# Designing a minibinder against a methionine-bearing helix of a TraR/DksA regulator

A methionine lay on one helix of the target, a flexible, oily side chain among glutamine, asparagine and glutamate neighbors. The protein was a TraR/DksA family transcriptional regulator from Sulfurimonas sp., and its designed partner was a helical minibinder of 79 residues.

Target sequence: MQDENLQYFKEKLENLKSEVEGGIASLKERTKPVSPDVSLGRLTRQEAMQEQNMSLENLRQAEIRLKKINSALNRIHNKTFGECIDCGDDIAKERLEIMPENGLCIECASVKR

Starting binder: SNEVRRIVEMRQEAEELIDEILIKIDKEAEEGGSEEEKKEKIKKLKELAKQLLQLLFQGSPKIIKEKLKEIFEKLKALQ

Computed backbone of the complex, before any changes:
Amino acid sequence: MQDENLQYFKEKLENLKSEVEGGIASLKERTKPVSPDVSLGRLTRQEAMQEQNMSLENLRQAEIRLKKINSALNRIHNKTFGECIDCGDDIAKERLEIMPENGLCIECASVKR
Amino acid sequence: SNEVRRIVEMRQEAEELIDEILIKIDKEAEEGGSEEEKKEKIKKLKELAKQLLQLLFQGSPKIIKEKLKEIFEKLKALQ
């Protein structure tokens, strides 16, 4: 991939990284214990547990995305960005434009589903 | 746990739709038709894919469900 295109995707991924890191910080703040002065019955405790479980899943997904972003930045540094990590074929430009952190071509991504 | 399973499934559906949109963009670029019609349809497909990407990080199952329905209807209208 040409250096001009690598610089473009590097900047795109760095901006995305900053956004995702901010979202992770916000999710961690929301998973902290809330005030204990709320009287909790059995039903409200179940609702609080569901909300915590949802926030933990959202945090897990955001951390997975951050890992993919960092891996894509490493592929830019190593000059392998744009190649499918499973099969080595080129990843379509439109796929990289929409989801630059994705390391799989569309065929390999479909098998992984 | 049922709510977590639902949000995971809806995010997976959003990912599948993104991939289908990428395939449609490739096909639209290759098929005949006026350049203006191709550009407009590809622009709309890209916008739908960007909206689907935003759903991967939406924490509300209700909002994800509503947006998926809206996006799916718009995608069908472009076929």
């Amino acid at each position: 991939m040409q250096d001009e295109n690598l610089q473009y995707f590097k900047e795109k991924l760095e901006n995305l990284k900053s956004e995702v890191e901010g979202g992770i910080a916000s999710l961690k703040e929301r998973t902290k214990p809330v005030s204990p002065d709320v009287s909790l019955g059995r039903l409200t405790r179940q609702e609080a547990m569901q909300e915590q479980n949802m926030s933990l899943e959202n945090l897990r997904q955001a951390e997975i995305r951050l890992k993919k972003i960092n891996s894509a930045l490493n592929r830019i540094h190593n000059k392998t960005f744009g190649e499918c990590i499973d099969c080595g074929d080129d990843i379509a430009k439109e796929r990289l434009e929409i989801m630059p952190e994705n390391g799989l071509c569309i065929e390999c991504a479909s098998v992984k589903r | 746990s049922n709510e977590v399973r639902r949000i995971v499934e809806m995010r997976q559906e959003a990912e599948e739709l993104i991939d289908e949109i990428l395939i449609k963009i490739d096909k639209e670029a290759e098929e005949g038709g006026s350049e203006e019609e191709k550009k407009e349809k590809i622009k709309k497909l890209k916008e739908l894919a960007k909206q689907l990407l935003q759903l991967l990080f939406q924490g509300s199952p209700k909002i994800i469900k509503e947006k998926l329905k809206e996006i799916f209807e718009k995608l069908k209208a472009l076929q």

Every structure and every verdict on binding here was computed, and none was measured.

That methionine, M54, was touched by the binder's V4 and I7 on helix 1 and P61 on helix 3. Farther along, helix 1 met the target's E94, R95, I106 and R113, while helix 2 reached its R65, I98 and M99. Each step mutated the template, meaning the best design so far, and was judged against it.

## The two ends of binder helix 1

Step 1 introduced I25L, and the design was level with the template by the score. Leucine rested against the target's E94 as isoleucine had, so moving the side chain's branch preserved the local contact. The binder's E16 and I23 lost touch with the target's R113 and I106, at no evident cost. The template kept I25.

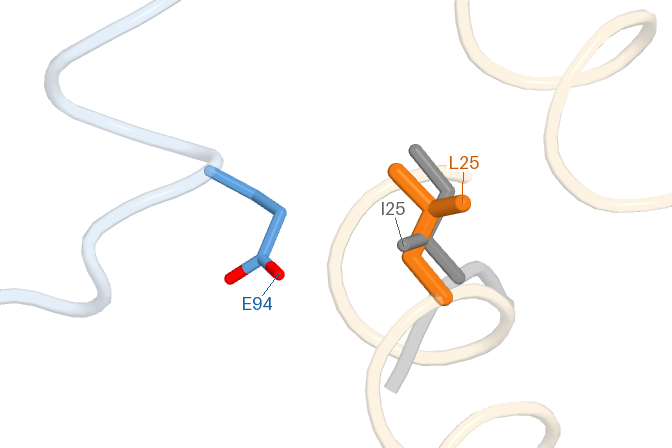
Binder mutation I25L beside target E94, with the old side chain in gray, the new one in orange and target residues in blue. Here and below, any dashes link polar atoms that lie close in one sampled model; the text goes by what most predictions agree on, which may be fewer bonds.

In step 2, V8Y gave a design expected to be a weaker binder. Valine had lain against the target's E57, but with tyrosine the complex could not be modelled reliably. The ring may have been too large for the space, although there was no trustworthy structure to confirm this.

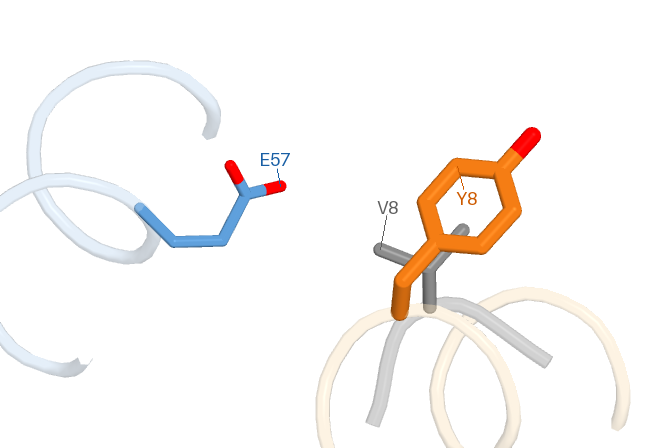
Binder mutation V8Y with target E57.

E3R, in step 3, made no real difference by the score. Glutamate had only grazed the target's M54, and arginine brushed Q50, E51 and M54 just as lightly. The reversed charge formed no salt bridge, as might be expected at the rim of an interface, and it was not retained.

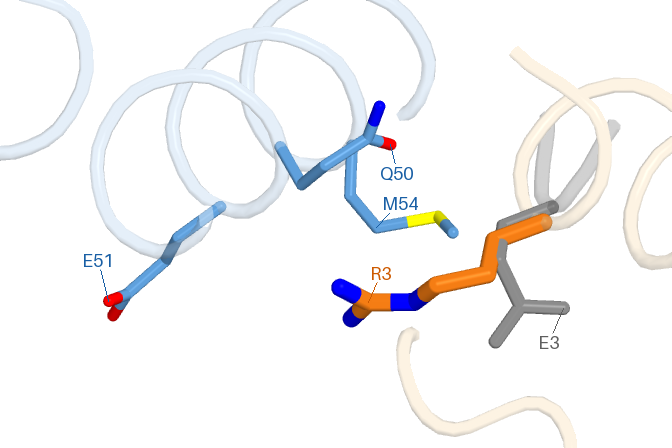
Binder mutation E3R with target Q50, E51 and M54.

Step 4 tried D19M, which was expected to bind about as well as the template. Aspartate had formed salt bridges with the target's R95 and R113 while leaning on I106. Methionine gave up the bridges, kept I106 and added the target's A109. Nonpolar contact may have compensated for the lost charge pairing. The template stayed as it was.

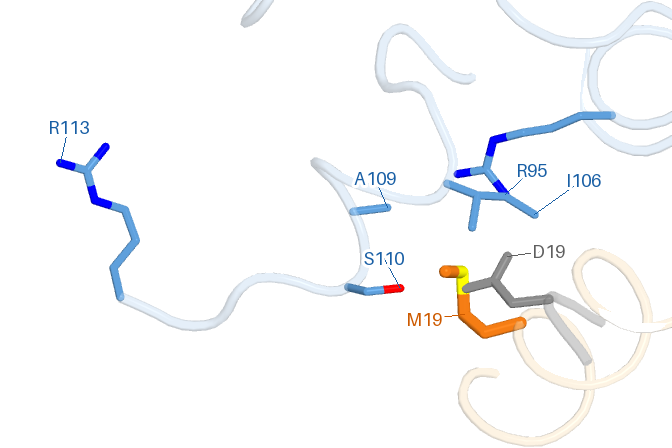
Binder mutation D19M with target R95, I106, A109, S110 and R113.

## Around the target's M54, E57 and E94

Step 5 made I7L, and the result was far superior by the score. Isoleucine had touched the target's M54, whereas leucine reached both M54 and E57. Leucine branches one carbon farther from the backbone, which probably let it cover the methionine and the nonpolar stem of the glutamate together. It also suits a helix better. This design became the template.

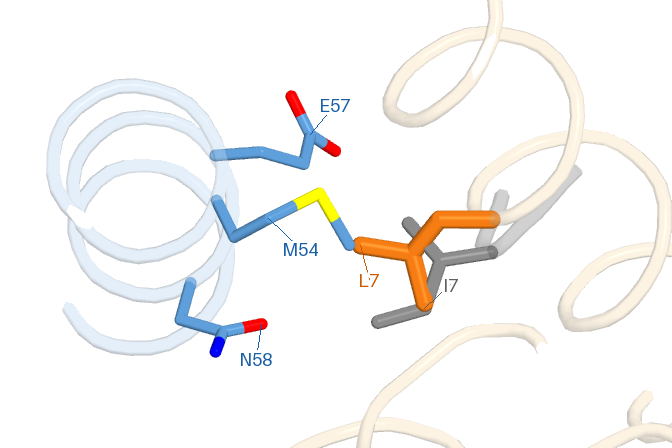
Binder mutation I7L with target M54, E57 and N58.

Step 6 paired L7A with I25V and proved inferior by the score. Alanine still met the target's M54 but fell short of E57, while valine kept the contact with the target's E94. The shorter reach at position 7 was a plausible cause, but both side chains shrank at once, and neither mutation was tested alone.

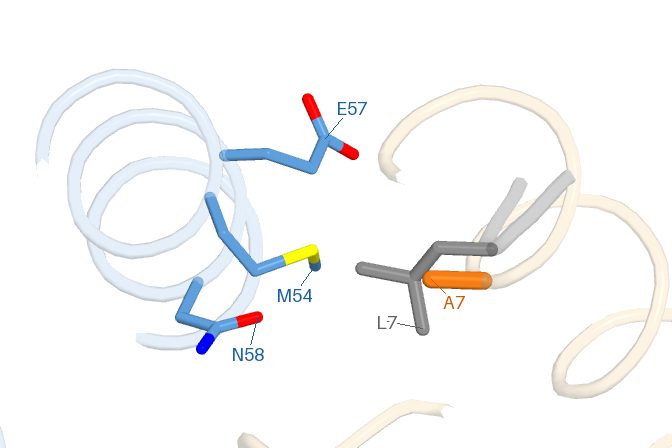
Binder mutation L7A with target M54, E57 and N58.

V8I and A29K came together in step 7, yielding a design expected to be a stronger binder. Isoleucine preserved valine's contact with the target's E57 and added one carbon. Alanine had made no lasting contact, but the long, positive lysine formed a salt bridge with the target's E94. Either mutation could have helped, and both entered the template.

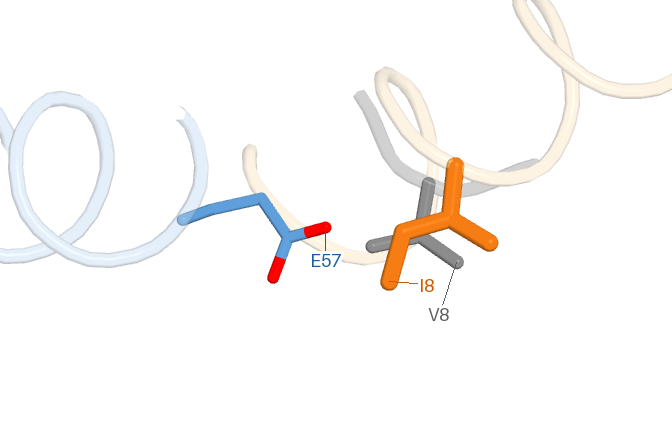
Binder mutation V8I with target E57.

## Facing the target's arginines

With D19G in step 8, the design was expected to be a weaker binder. The salt bridges to the target's R95 and R113 vanished, and glycine only skimmed I106. The binder's E15 also lost its bridge to the target's R113, and the binder's F57 parted from the target's M99. Unlike methionine in step 4, glycine offered no side chain in exchange, and its flexibility may have loosened the helix.

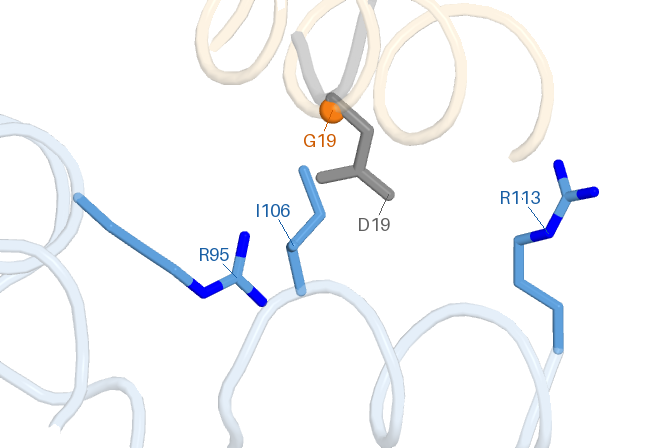
Binder mutation D19G with target R95, I106 and R113.

Step 9 combined E3Q and F57P, and came out far inferior by the score. Glutamine lay against the target's Q50, as glutamate did in this template. The binder's F57 had covered the target's R65 and M99, whereas proline made only glancing contact with N58. Losing the ring and adding a residue that disrupts helices seemed the likelier cause, though the pair was not separated.

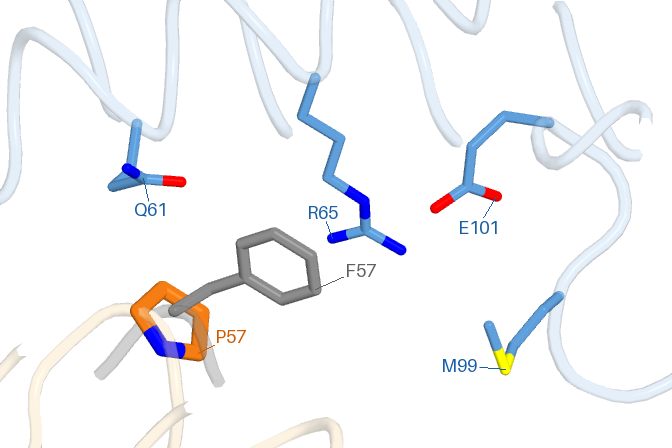
Binder mutation F57P with target Q61, R65, M99 and E101.

## The nonpolar face of binder helices 1 and 2

In step 10, L7N with L22Y produced what was expected to be a much weaker binder. L7 had covered the target's M54 and E57, and L22 had lain along the target's E94 and R95. After the mutations, no dependable arrangement of the complex emerged. A polar amide might have suited the methionine poorly, or tyrosine might have crowded its neighbors, but the step could not distinguish these explanations.

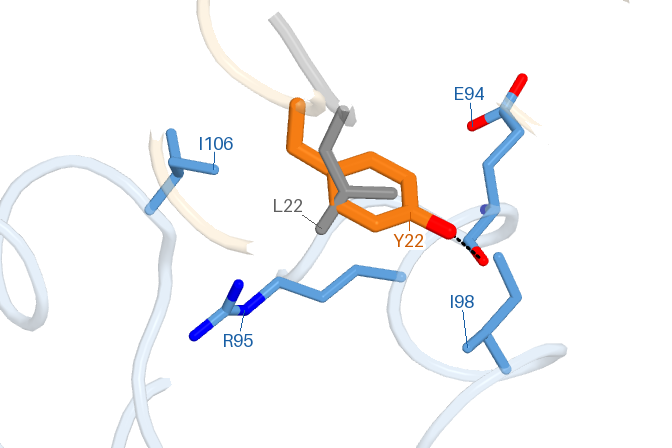
Binder mutation L22Y with target E94, R95, I98 and I106.

V4I and I8L, the mutations of step 11, were together far inferior by the score. Position 4 kept the target's M54 and E57 but lost N53, and position 8 drew almost clear of E57. The binder's L7 also lost the target's E57, and its P61 lost M54. Two conservative mutations had apparently disturbed a whole cluster, suggesting that exact shape mattered here as well as nonpolar character.

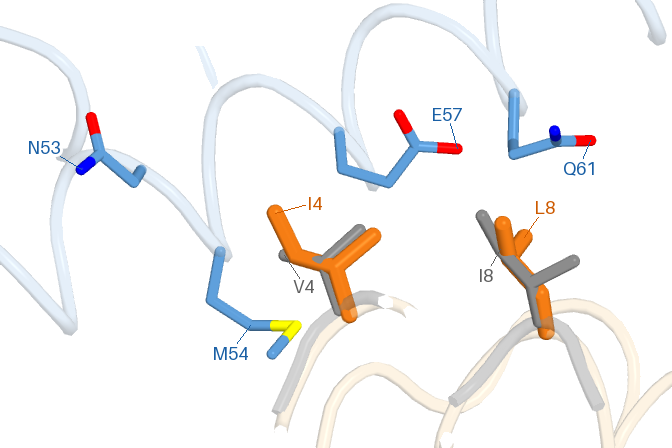
Binder mutations V4I and I8L with target N53, M54, E57 and Q61.

Step 12 made F57N alone, and the design was expected to be a much weaker binder. Asparagine formed a hydrogen bond with the target's R65, replacing the ring's contact with R65 and M99. The binder's I18 picked up the target's M99, but its L7 lost the target's E57 and its E15 lost the bridge to R113. A small polar group seemed a poor substitute for a broad aromatic face, which can lie against both arginine and methionine.

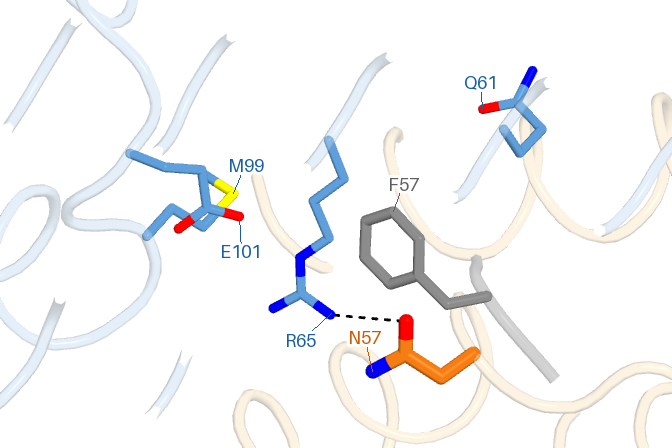
Binder mutation F57N with target Q61, R65, M99 and E101.

## The charged flanks and the target's I98

Step 13 brought in Q12N and E15R, a pair that was inferior by the score. Position 12 had no persistent target contact before or after. At position 15, a salt bridge to the target's R113 gave way to a hydrogen bond with its Q61. The binder's I25 gained the target's E94, while binder L53 and F57 lost target I98 and M99, respectively. Placing a positive charge near R113 may have shifted the fit, though Q12N could also have contributed.

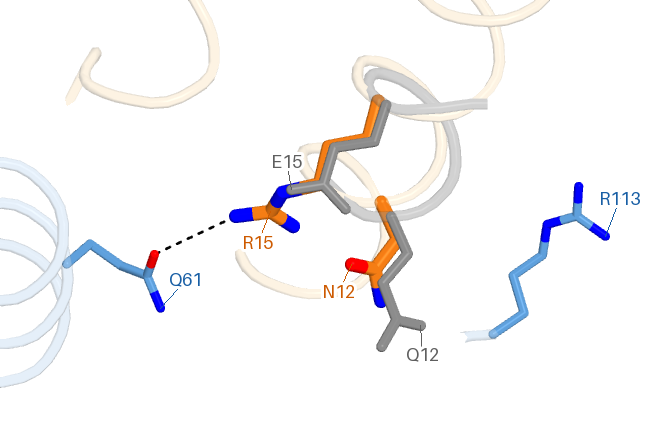
Binder mutations E15R and Q12N with target Q61 and R113.

After L22D and K46H in step 14, the design was expected to be a weaker binder. Aspartate kept contact with the target's R95 and formed a salt bridge to it, but left E94. Histidine traded lysine's bridge to the target's E94 for contact with I98. Again the binder's I25 gained the target's E94 and its L53 lost I98. The new bridge apparently did not repay the losses, perhaps because it put a negative charge near E94 where a leucine had been.

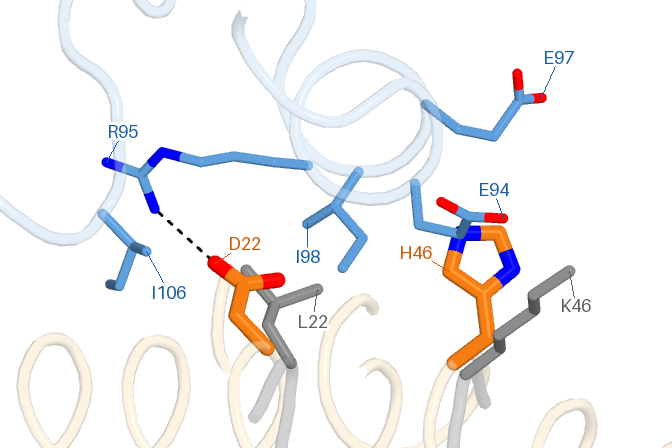
Binder mutations L22D and K46H with target E94, R95, E97, I98 and I106.

K27R in step 15 left the design essentially unchanged by the score. Neither side chain engaged the target consistently, and the positive charge was conserved, so the interface had little to respond to. The template kept its lysine.

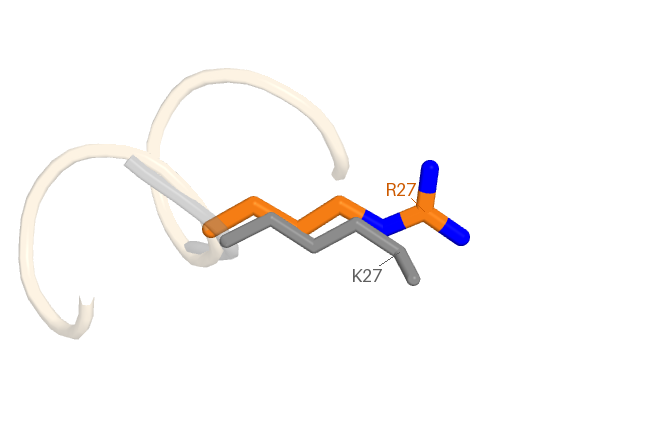
Binder mutation K27R, with no target residue close enough to be drawn.

Step 16 joined D26I to A49Q, and the design was superior by the score. Aspartate had held no stable contact in this template, and isoleucine just grazed the target's E94. Glutamine settled against the target's I98, which alanine had hardly reached. Removing a negative charge near E94 and covering I98 were both plausible gains, though they could not be separated. The design became the template despite losing the bridges from binder E15 to target R113 and from binder K46 to target E94, along with binder F57's contact with target M99.

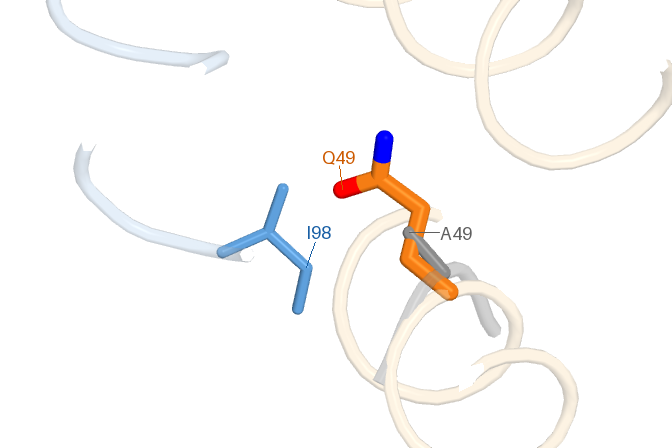
Binder mutation A49Q with target I98.

## The interface as a whole

The best design overall carried I7L, V8I, D26I, A29K and A49Q. It was far superior to the starting binder by the score, and its interface was predicted with confidence.

Final binder: SNEVRRLIEMRQEAEELIDEILIKIIKEKEEGGSEEEKKEKIKKLKELQKQLLQLLFQGSPKIIKEKLKEIFEKLKALQ

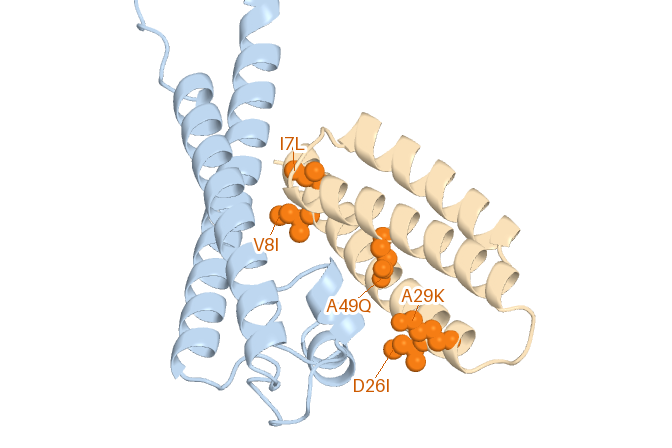
The whole final complex, with the target in pale blue, the binder in pale orange and the side chains that differ from the start as orange spheres.

Around the target's M54 and E57, the predictions favored closely fitted aliphatic side chains, above all leucine at binder position 7, flanked by V4 and I8. They also favored an aromatic ring at binder position 57, against the target's Q61 and R65. Binder position 19 appeared to need a side chain that engaged the target, either aspartate pairing with R95 or methionine lying against I106.

Near the target's E94, the favored design had leucine at binder position 22, lysine at 29 and no negative charge at 26, while binder Q49 and L53 covered the target's I98. Support for these choices came from paired mutations or retained contacts, so it was less direct. The binder's hydrogen bond from R11 to the target's N58 was present at the start and the end but was never tested.

The predictions argued most clearly against tyrosine at binder position 8, glycine at 19 and asparagine at 57. Less directly, they disfavored small or polar residues at 7, proline at 57, arginine at 15, tyrosine or aspartate at 22, and the combination of isoleucine at 4 with leucine at 8.